# A minibinder against a Bremerella carboxypeptidase regulatory-like domain

The starting design is a 91-residue minibinder that lays a helix and a sheet against its target, a carboxypeptidase regulatory-like domain-containing protein from Bremerella. All structures and outcomes here are computed predictions, which real binding may not follow.

Target: MLNRPVESCLGLTKSAGTLLLLMSLVAAAGCGNENESIVRGKVTYQGKNLTGGTILFNPIDETQPSAHAAIHSDGSYEIKAIAGENKVIINWYSEVDPTLEPGDPGYTIPKPLIPSKYSNIDTTPLVRTVEKQETVIDFALD

Starting binder: EIRILFASGGDVSMEDVKYIYKVFKEFLKLFEKREIEVQVNINFEEDGSLSINIFMESPKKGKLSGSYPIDRVDKKLLEEAVDKARKKFLQ

Co-folded model of the target and the binder:
Amino acid sequence: MLNRPVESCLGLTKSAGTLLLLMSLVAAAGCGNENESIVRGKVTYQGKNLTGGTILFNPIDETQPSAHAAIHSDGSYEIKAIAGENKVIINWYSEVDPTLEPGDPGYTIPKPLIPSKYSNIDTTPLVRTVEKQETVIDFALD
Amino acid sequence: EIRILFASGGDVSMEDVKYIYKVFKEFLKLFEKREIEVQVNINFEEDGSLSINIFMESPKKGKLSGSYPIDRVDKKLLEEAVDKARKKFLQ
Repeated sequence: MLNRPVESCLGLTKSAGTLLLLMSLVAAAGCGNENESIVRGKVTYQGKNLTGGTILFNPIDETQPSAHAAIHSDGSYEIKAIAGENKVIINWYSEVDPTLEPGDPGYTIPKPLIPSKYSNIDTTPLVRTVEKQETVIDFALD
Repeated sequence: EIRILFASGGDVSMEDVKYIYKVFKEFLKLFEKREIEVQVNINFEEDGSLSINIFMESPKKGKLSGSYPIDRVDKKLLEEAVDKARKKFLQ
């Protein structure tokens, strides 16, 4: 079994042509990235739910895509992430007036609402294993 | 839609913020006609380093993101980070 099941979940038993055809029918059940898994959870900072922001799952396996999702006003999120080990980044910033640019009268530089280490891939302490089955992963930030 | 977000946990000059803004505004011009969403988050850290996170979503490529930290606000370091981002997001 040296080849990955890249042919979209096709079976590898070539000695049985009839069986091969049946295995191709099974492959249709796994549309999309076969390593994707649904992750749900809540994000808190110092015991309080986040009310916005974004969460990103970056697989340690560099050949797999990152995923990101919004964090809802109740602190919950749902994301389709790649199974396996992921570094996680969480961003949450003070609101900005979208009509202003740096240097405009009234422009203020937004402040991070959580420690900046969580928002940087090189410093984040958040490493989680995403399971193949749907899982719940909560983040309690300090 | 195309956005640039700055945040600072410490003191940072508006001059530095304006400079970085112009750099990424130029970078983002490459996406204006592509019907994609791109957001650049730039955080000025207390130690003087810069955290740069770019998120993109498009019909063709789906969701894509990258992180490009640099040790300080410096023209060469910034140009290197932008070049890495260009290679990832425009392929």

The binder's first helix rests on a long target loop around Pro102, where binder Tyr21 and Lys25 meet Glu101. Its first strand lies against target Tyr93 and Pro110, while its third and fourth strands reach target Leu56, His68 and the stretch from Ser119 to Asp122. Each step applies one or two swaps to the baseline, the best design so far.

## Along the target's long loop

The first step, p.Val17Ala, shortens a binder helix residue that touches target Pro102 and Ile109. Once it is introduced, predicted binding is about the same, and the baseline stays. Ala17 keeps only Ile109, but binder Phe6 now reaches that residue too, perhaps compensating.

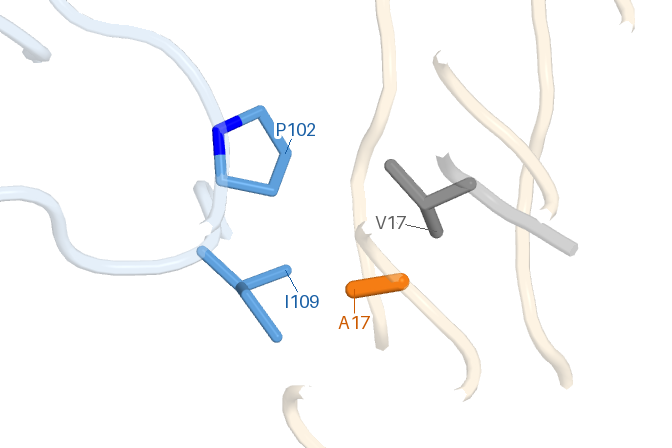
The p.Val17Ala swap beside target Pro102 and Ile109, with the old side chain gray, the new one orange and target residues blue. Here and below, any dashes link polar atoms that lie close in one sampled model; the text follows the consensus of the predictions, so the two can differ.

In p.Ser8Asn + p.Lys18Glu, binder Ser8 starts with a backbone hydrogen bond to target Pro110, and Lys18 lies against Pro102 and Gly103. The pair is predicted to weaken binding and is dropped. No reliable placement emerges, so contacts cannot explain the loss. A new negative charge near target Glu101 might contribute, but neither swap is tested alone.

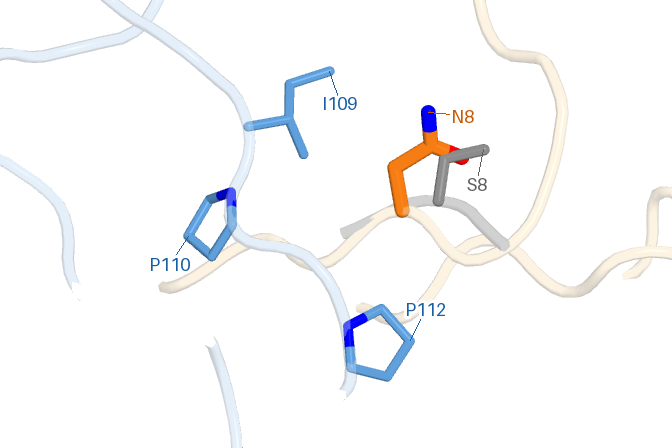
The p.Ser8Asn swap near target Ile109, Pro110 and Pro112.

## The sheet and target His68

Binder Met56, on the third strand, only grazes target His68. Swapping in p.Met56Phe should leave an equally good binder, so the baseline stands. The ring also just grazes His68, although the binder shifts position. This side chain probably contributes little to the interface.

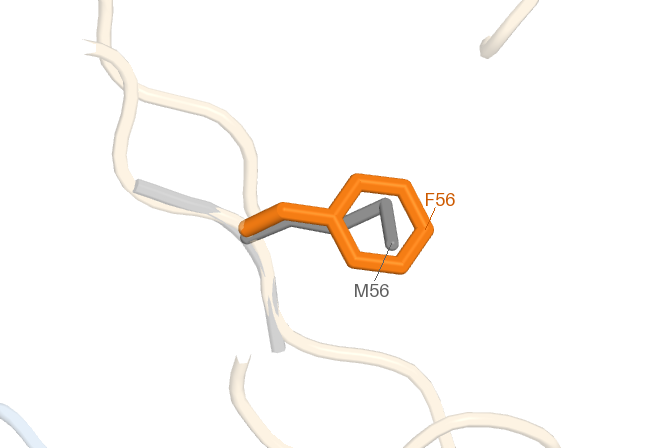
The p.Met56Phe swap, with the old binder overlaid on the new pose and no target residue close enough to draw.

Next comes p.Asn43Asp + p.Phe55Leu. Binder Asn43, on the second strand, brushes target Tyr93 and Ser116, while Phe55 rests on Leu56 and His68. With both introduced, the binder is predicted to become tighter, and this is the new baseline. Asp43 hydrogen-bonds to Ser116, and Leu55 adds target Thr54 to its contacts. The carboxylate may be a better acceptor and leucine a closer fit, but their shares cannot be separated.

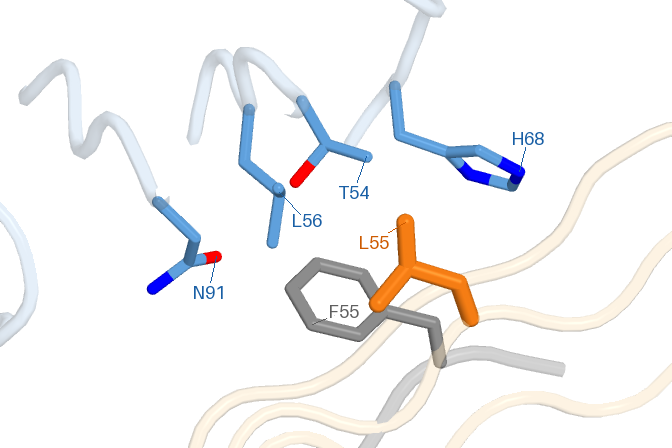
The p.Phe55Leu swap among target Thr54, Leu56, His68 and Asn91.

On the binder's fourth strand, p.Ser65Ala replaces a residue in light contact with target Leu56, Ser66, Ala67 and His68. It is predicted to strengthen binding and is carried forward. Ala65 settles against Leu56, Ser66 and His68 and makes a backbone hydrogen bond with Ser66, while the backbones of binder Met56 and Leu64 bond to His68. Removing a hydroxyl that is costly to bury probably lets the strands draw together.

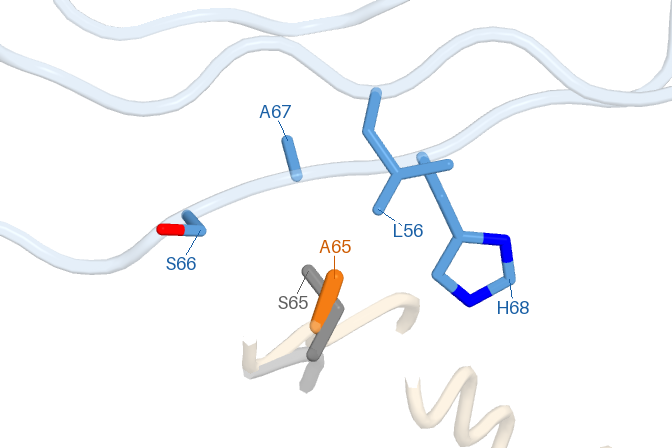
The p.Ser65Ala swap facing target Leu56, Ser66, Ala67 and His68.

## Around target Pro102, Ile109 and Pro110

The step p.Val12Trp + p.Lys18Gln alters binder Val12, a loop residue skimming target Ile109, and Lys18, which contacts Pro102 and Gly103. These swaps are expected to leave a far weaker binder and are discarded. Trp12 gains no contact, while Gln18 keeps both partners and hydrogen-bonds to the Pro102 backbone. Binder Asn53 and Leu55 lose target Leu56, hinting at disturbed seating, though either swap could be responsible.

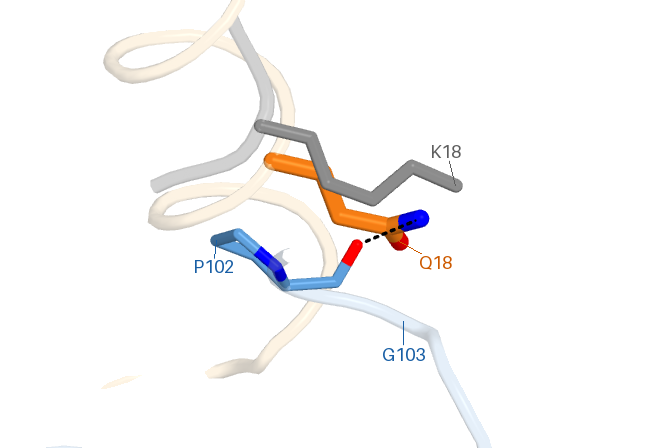
The p.Lys18Gln swap beside target Pro102 and Gly103.

Binder Phe6, on the first strand, leans on target Pro102. Once p.Phe6Ile is introduced, modelled binding tightens and the baseline advances. Ile6 itself only brushes target Tyr107, Ile109 and Pro110, but its neighbors Leu5 and Ala7 gain contact with Pro110. The benefit seems indirect: a compact, β-branched residue suits a strand and may seat it better.

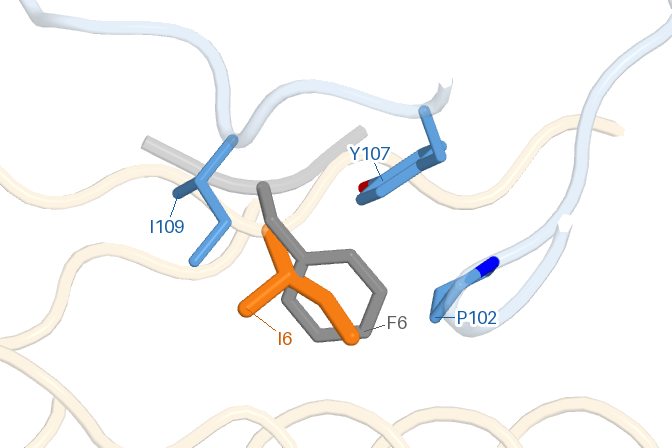
The p.Phe6Ile swap near target Pro102, Tyr107 and Ile109.

In p.Ala7Ser + p.Met14Glu, binder Ala7 begins against target Tyr93 and Pro110, and the helix residue Met14 against Pro102, Tyr107 and Ile109. The computed result is much weaker binding, and the pair is set aside. Ser7 keeps Tyr93 and hydrogen-bonds to the Pro110 backbone, whereas Glu14 finds no lasting partner. A charge plausibly suits that hydrophobic patch poorly, although its effect is not isolated.

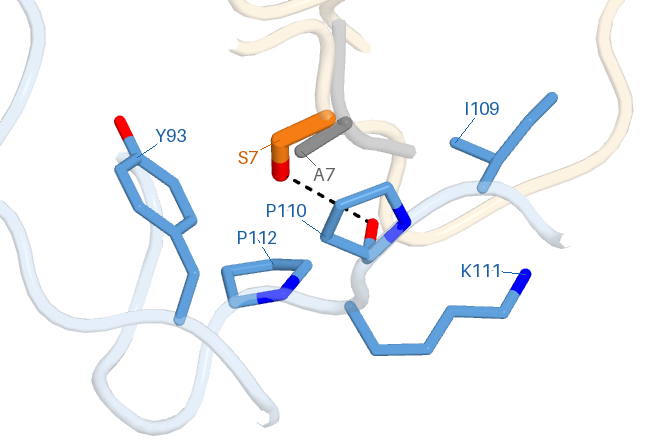
The p.Ala7Ser swap among target Tyr93, Ile109, Pro110, Lys111 and Pro112.

The step p.Ile6His + p.Asn41Tyr revisits binder Ile6, with its light loop contacts, and changes Asn41, which touches target Tyr93. Swapping these in should give a weaker binder, so neither stays. His6 reaches target Tyr93 and Pro112, and Tyr41 adds Asn91. However, binder Ala7 loses both partners and Ser8 its bond to Pro110, suggesting that one or both rings displace the first strand.

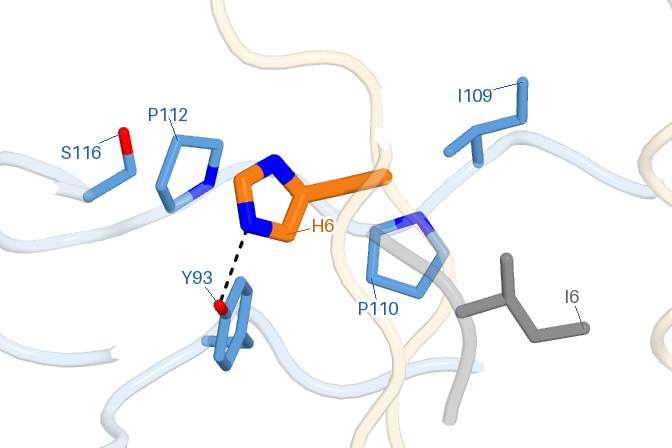
The p.Ile6His swap near target Tyr93, Pro110 and Pro112, with the old binder overlaid on the new pose.

Before p.Val12Phe + p.Tyr21Val, binder Val12 rests on target Ile109, while Tyr21 hydrogen-bonds to Glu101 and lies against it and Pro102. With the pair introduced, predicted binding falls sharply, and the baseline holds. Phe12 still touches Ile109, but Val21 keeps only Pro102. Losing the Glu101 bond is a likely cost, though bulk at position 12 may also hurt, since both steps placing a ring there fare very poorly.

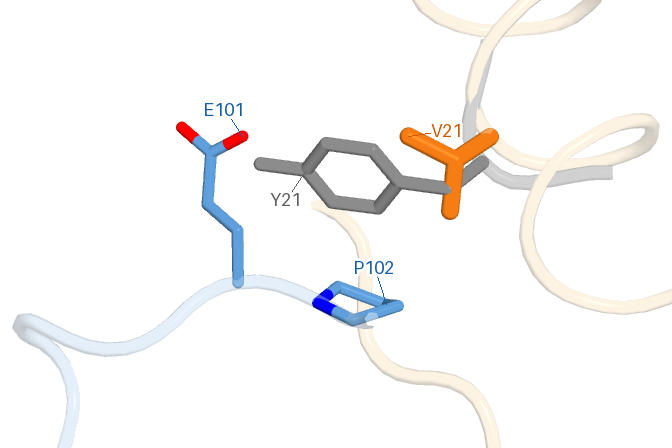
The p.Tyr21Val swap beside target Glu101 and Pro102.

## Near target Ser116 and Asn120

In p.Leu5Ile + p.Glu45Met, binder Leu5 contacts target Tyr93 and Pro110, while Glu45, on the second strand, scarcely reaches Ser116 and Asn120. The pair is predicted to strengthen binding and becomes the baseline. Ile5 keeps the same partners, Met45 lies against Ser116 and Asn120, and binder Ile2 gains target Val96 and Pro98. Methionine may cover this surface without the cost of burying a charge, but isoleucine could contribute too.

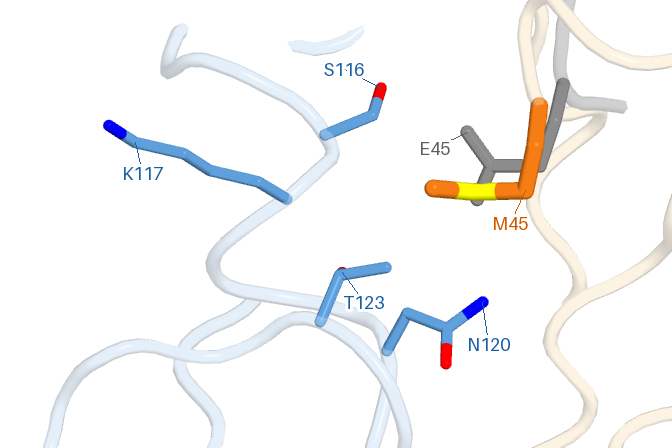
The p.Glu45Met swap near target Ser116, Lys117, Asn120 and Thr123.

Binder Pro69, in a loop, sits against target Ile121 and Asp122. Swapping in p.Pro69Ser is expected to leave binding about as good, and it is not adopted. Ser69 hydrogen-bonds to target Asn120 instead, so polar contact may roughly offset lost packing.

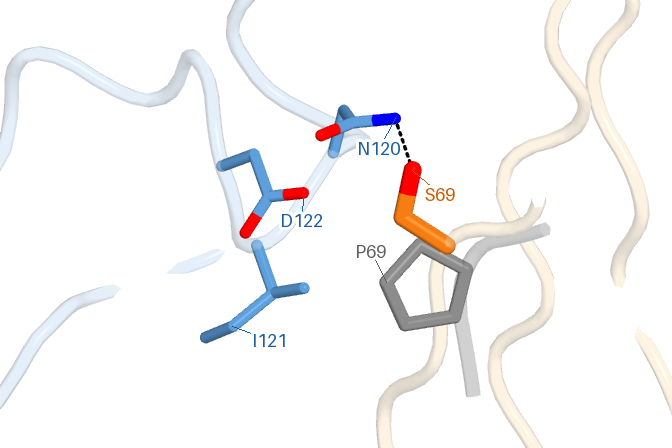
The p.Pro69Ser swap beside target Asn120, Ile121 and Asp122.

## Binder strands and outer loops

Binder Lys63, on the fourth strand, lies against target His68 and shares a backbone hydrogen bond with it. Once p.Lys63Gly is introduced, modelled binding weakens, and lysine is retained. The binder moves, with Gly63 bonding to target Ser66 instead and binder Ile5 leaving Pro110. Glycine's flexibility and missing side chain probably let the strand slip.

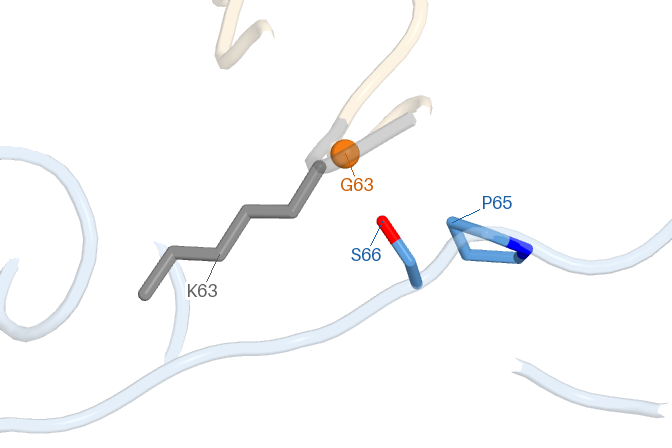
The p.Lys63Gly swap near target Pro65 and Ser66, with the old binder overlaid on the new pose.

The swap p.Lys60Glu reverses the charge of a binder loop residue with no consistent target contact. Binding is predicted to be essentially unchanged, as is the baseline. Glu60 likewise stays clear of the target. Binder Ile2 loses target Val96 and Pro98, suggesting those contacts matter little.

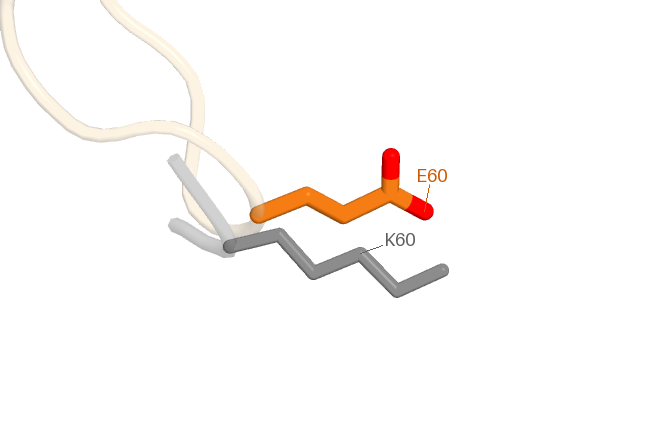
The p.Lys60Glu swap, with no target residue close enough to draw.

Binder Glu35 is another loop residue without a regular target partner. Swapping in p.Glu35Asp should give a comparable binder, so the baseline remains. Asp35 finds no partner either, and keeping the same charge away from the interface probably changes little.

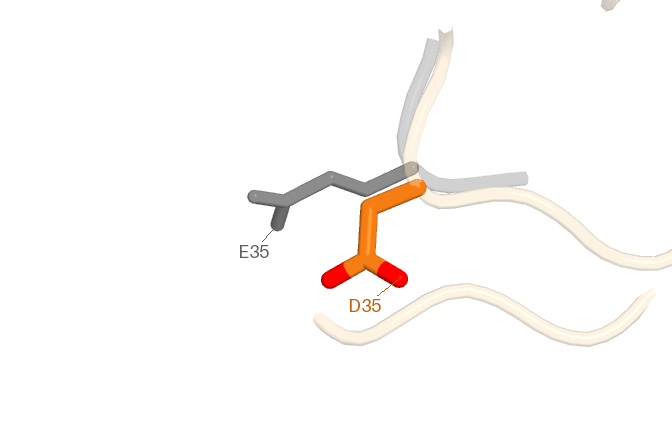
The p.Glu35Asp swap, with no target residue near enough to show.

Binder Leu55 spans target Thr54, Leu56 and His68 from the third strand. Once p.Leu55Pro is introduced, the binder is predicted to become far weaker, and the swap is discarded. Pro55 retains only His68, and the binder shifts. Proline lacks both leucine's reach and a backbone NH, so it probably distorts the strand as well as losing packing.

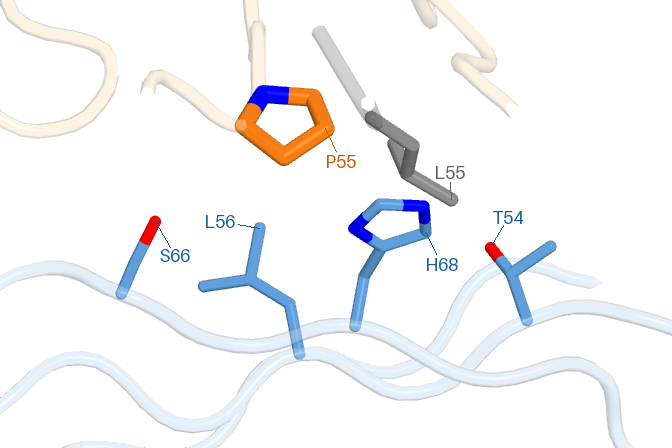
The p.Leu55Pro swap among target Thr54, Leu56, Ser66 and His68.

## The assembled interface

The best design carries p.Leu5Ile + p.Phe6Ile + p.Asn43Asp + p.Glu45Met + p.Phe55Leu + p.Ser65Ala. It is predicted to bind far better than the start, with a confidently modelled interface in which binder Asp43 now hydrogen-bonds to target Tyr93.

Final binder: EIRIIIASGGDVSMEDVKYIYKVFKEFLKLFEKREIEVQVNIDFMEDGSLSINILMESPKKGKLAGSYPIDRVDKKLLEEAVDKARKKFLQ

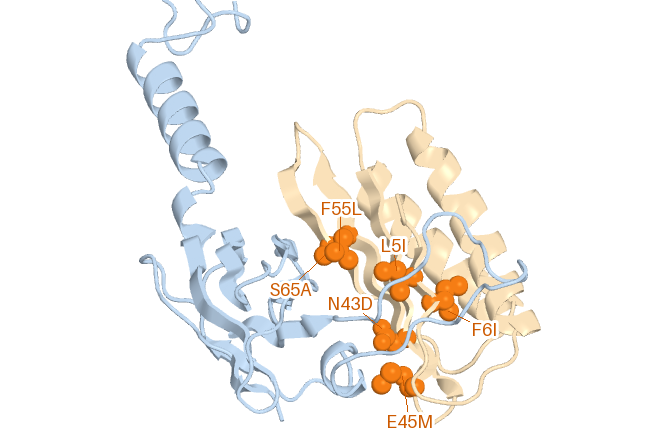
The whole final complex, with the target pale blue, the binder pale orange and side chains that differ from the start as orange spheres.

Against target Leu56 and His68, the predictions favor intact binder strands carrying alanine at 65, leucine at 55 and lysine at 63. They disfavor proline at 55 and glycine at 63. Near target Tyr93 and Pro110, they favor isoleucine at binder position 6, in a strand that keeps Ile5 and Ala7 in contact and Ser8 backbone-bonded.

Evidence from paired swaps is less certain. It supports aspartate at binder position 43, methionine at 45 against target Ser116 and Asn120, hydrophobic Met14 on the long loop, and Tyr21 bonded to target Glu101, which also forms a salt bridge with binder Lys25. It cautions against rings at binder position 12, a charge at 14 and replacing Lys18. Binder positions 17, 35, 56, 60 and 69 tolerate the swaps tried, with no predicted gain.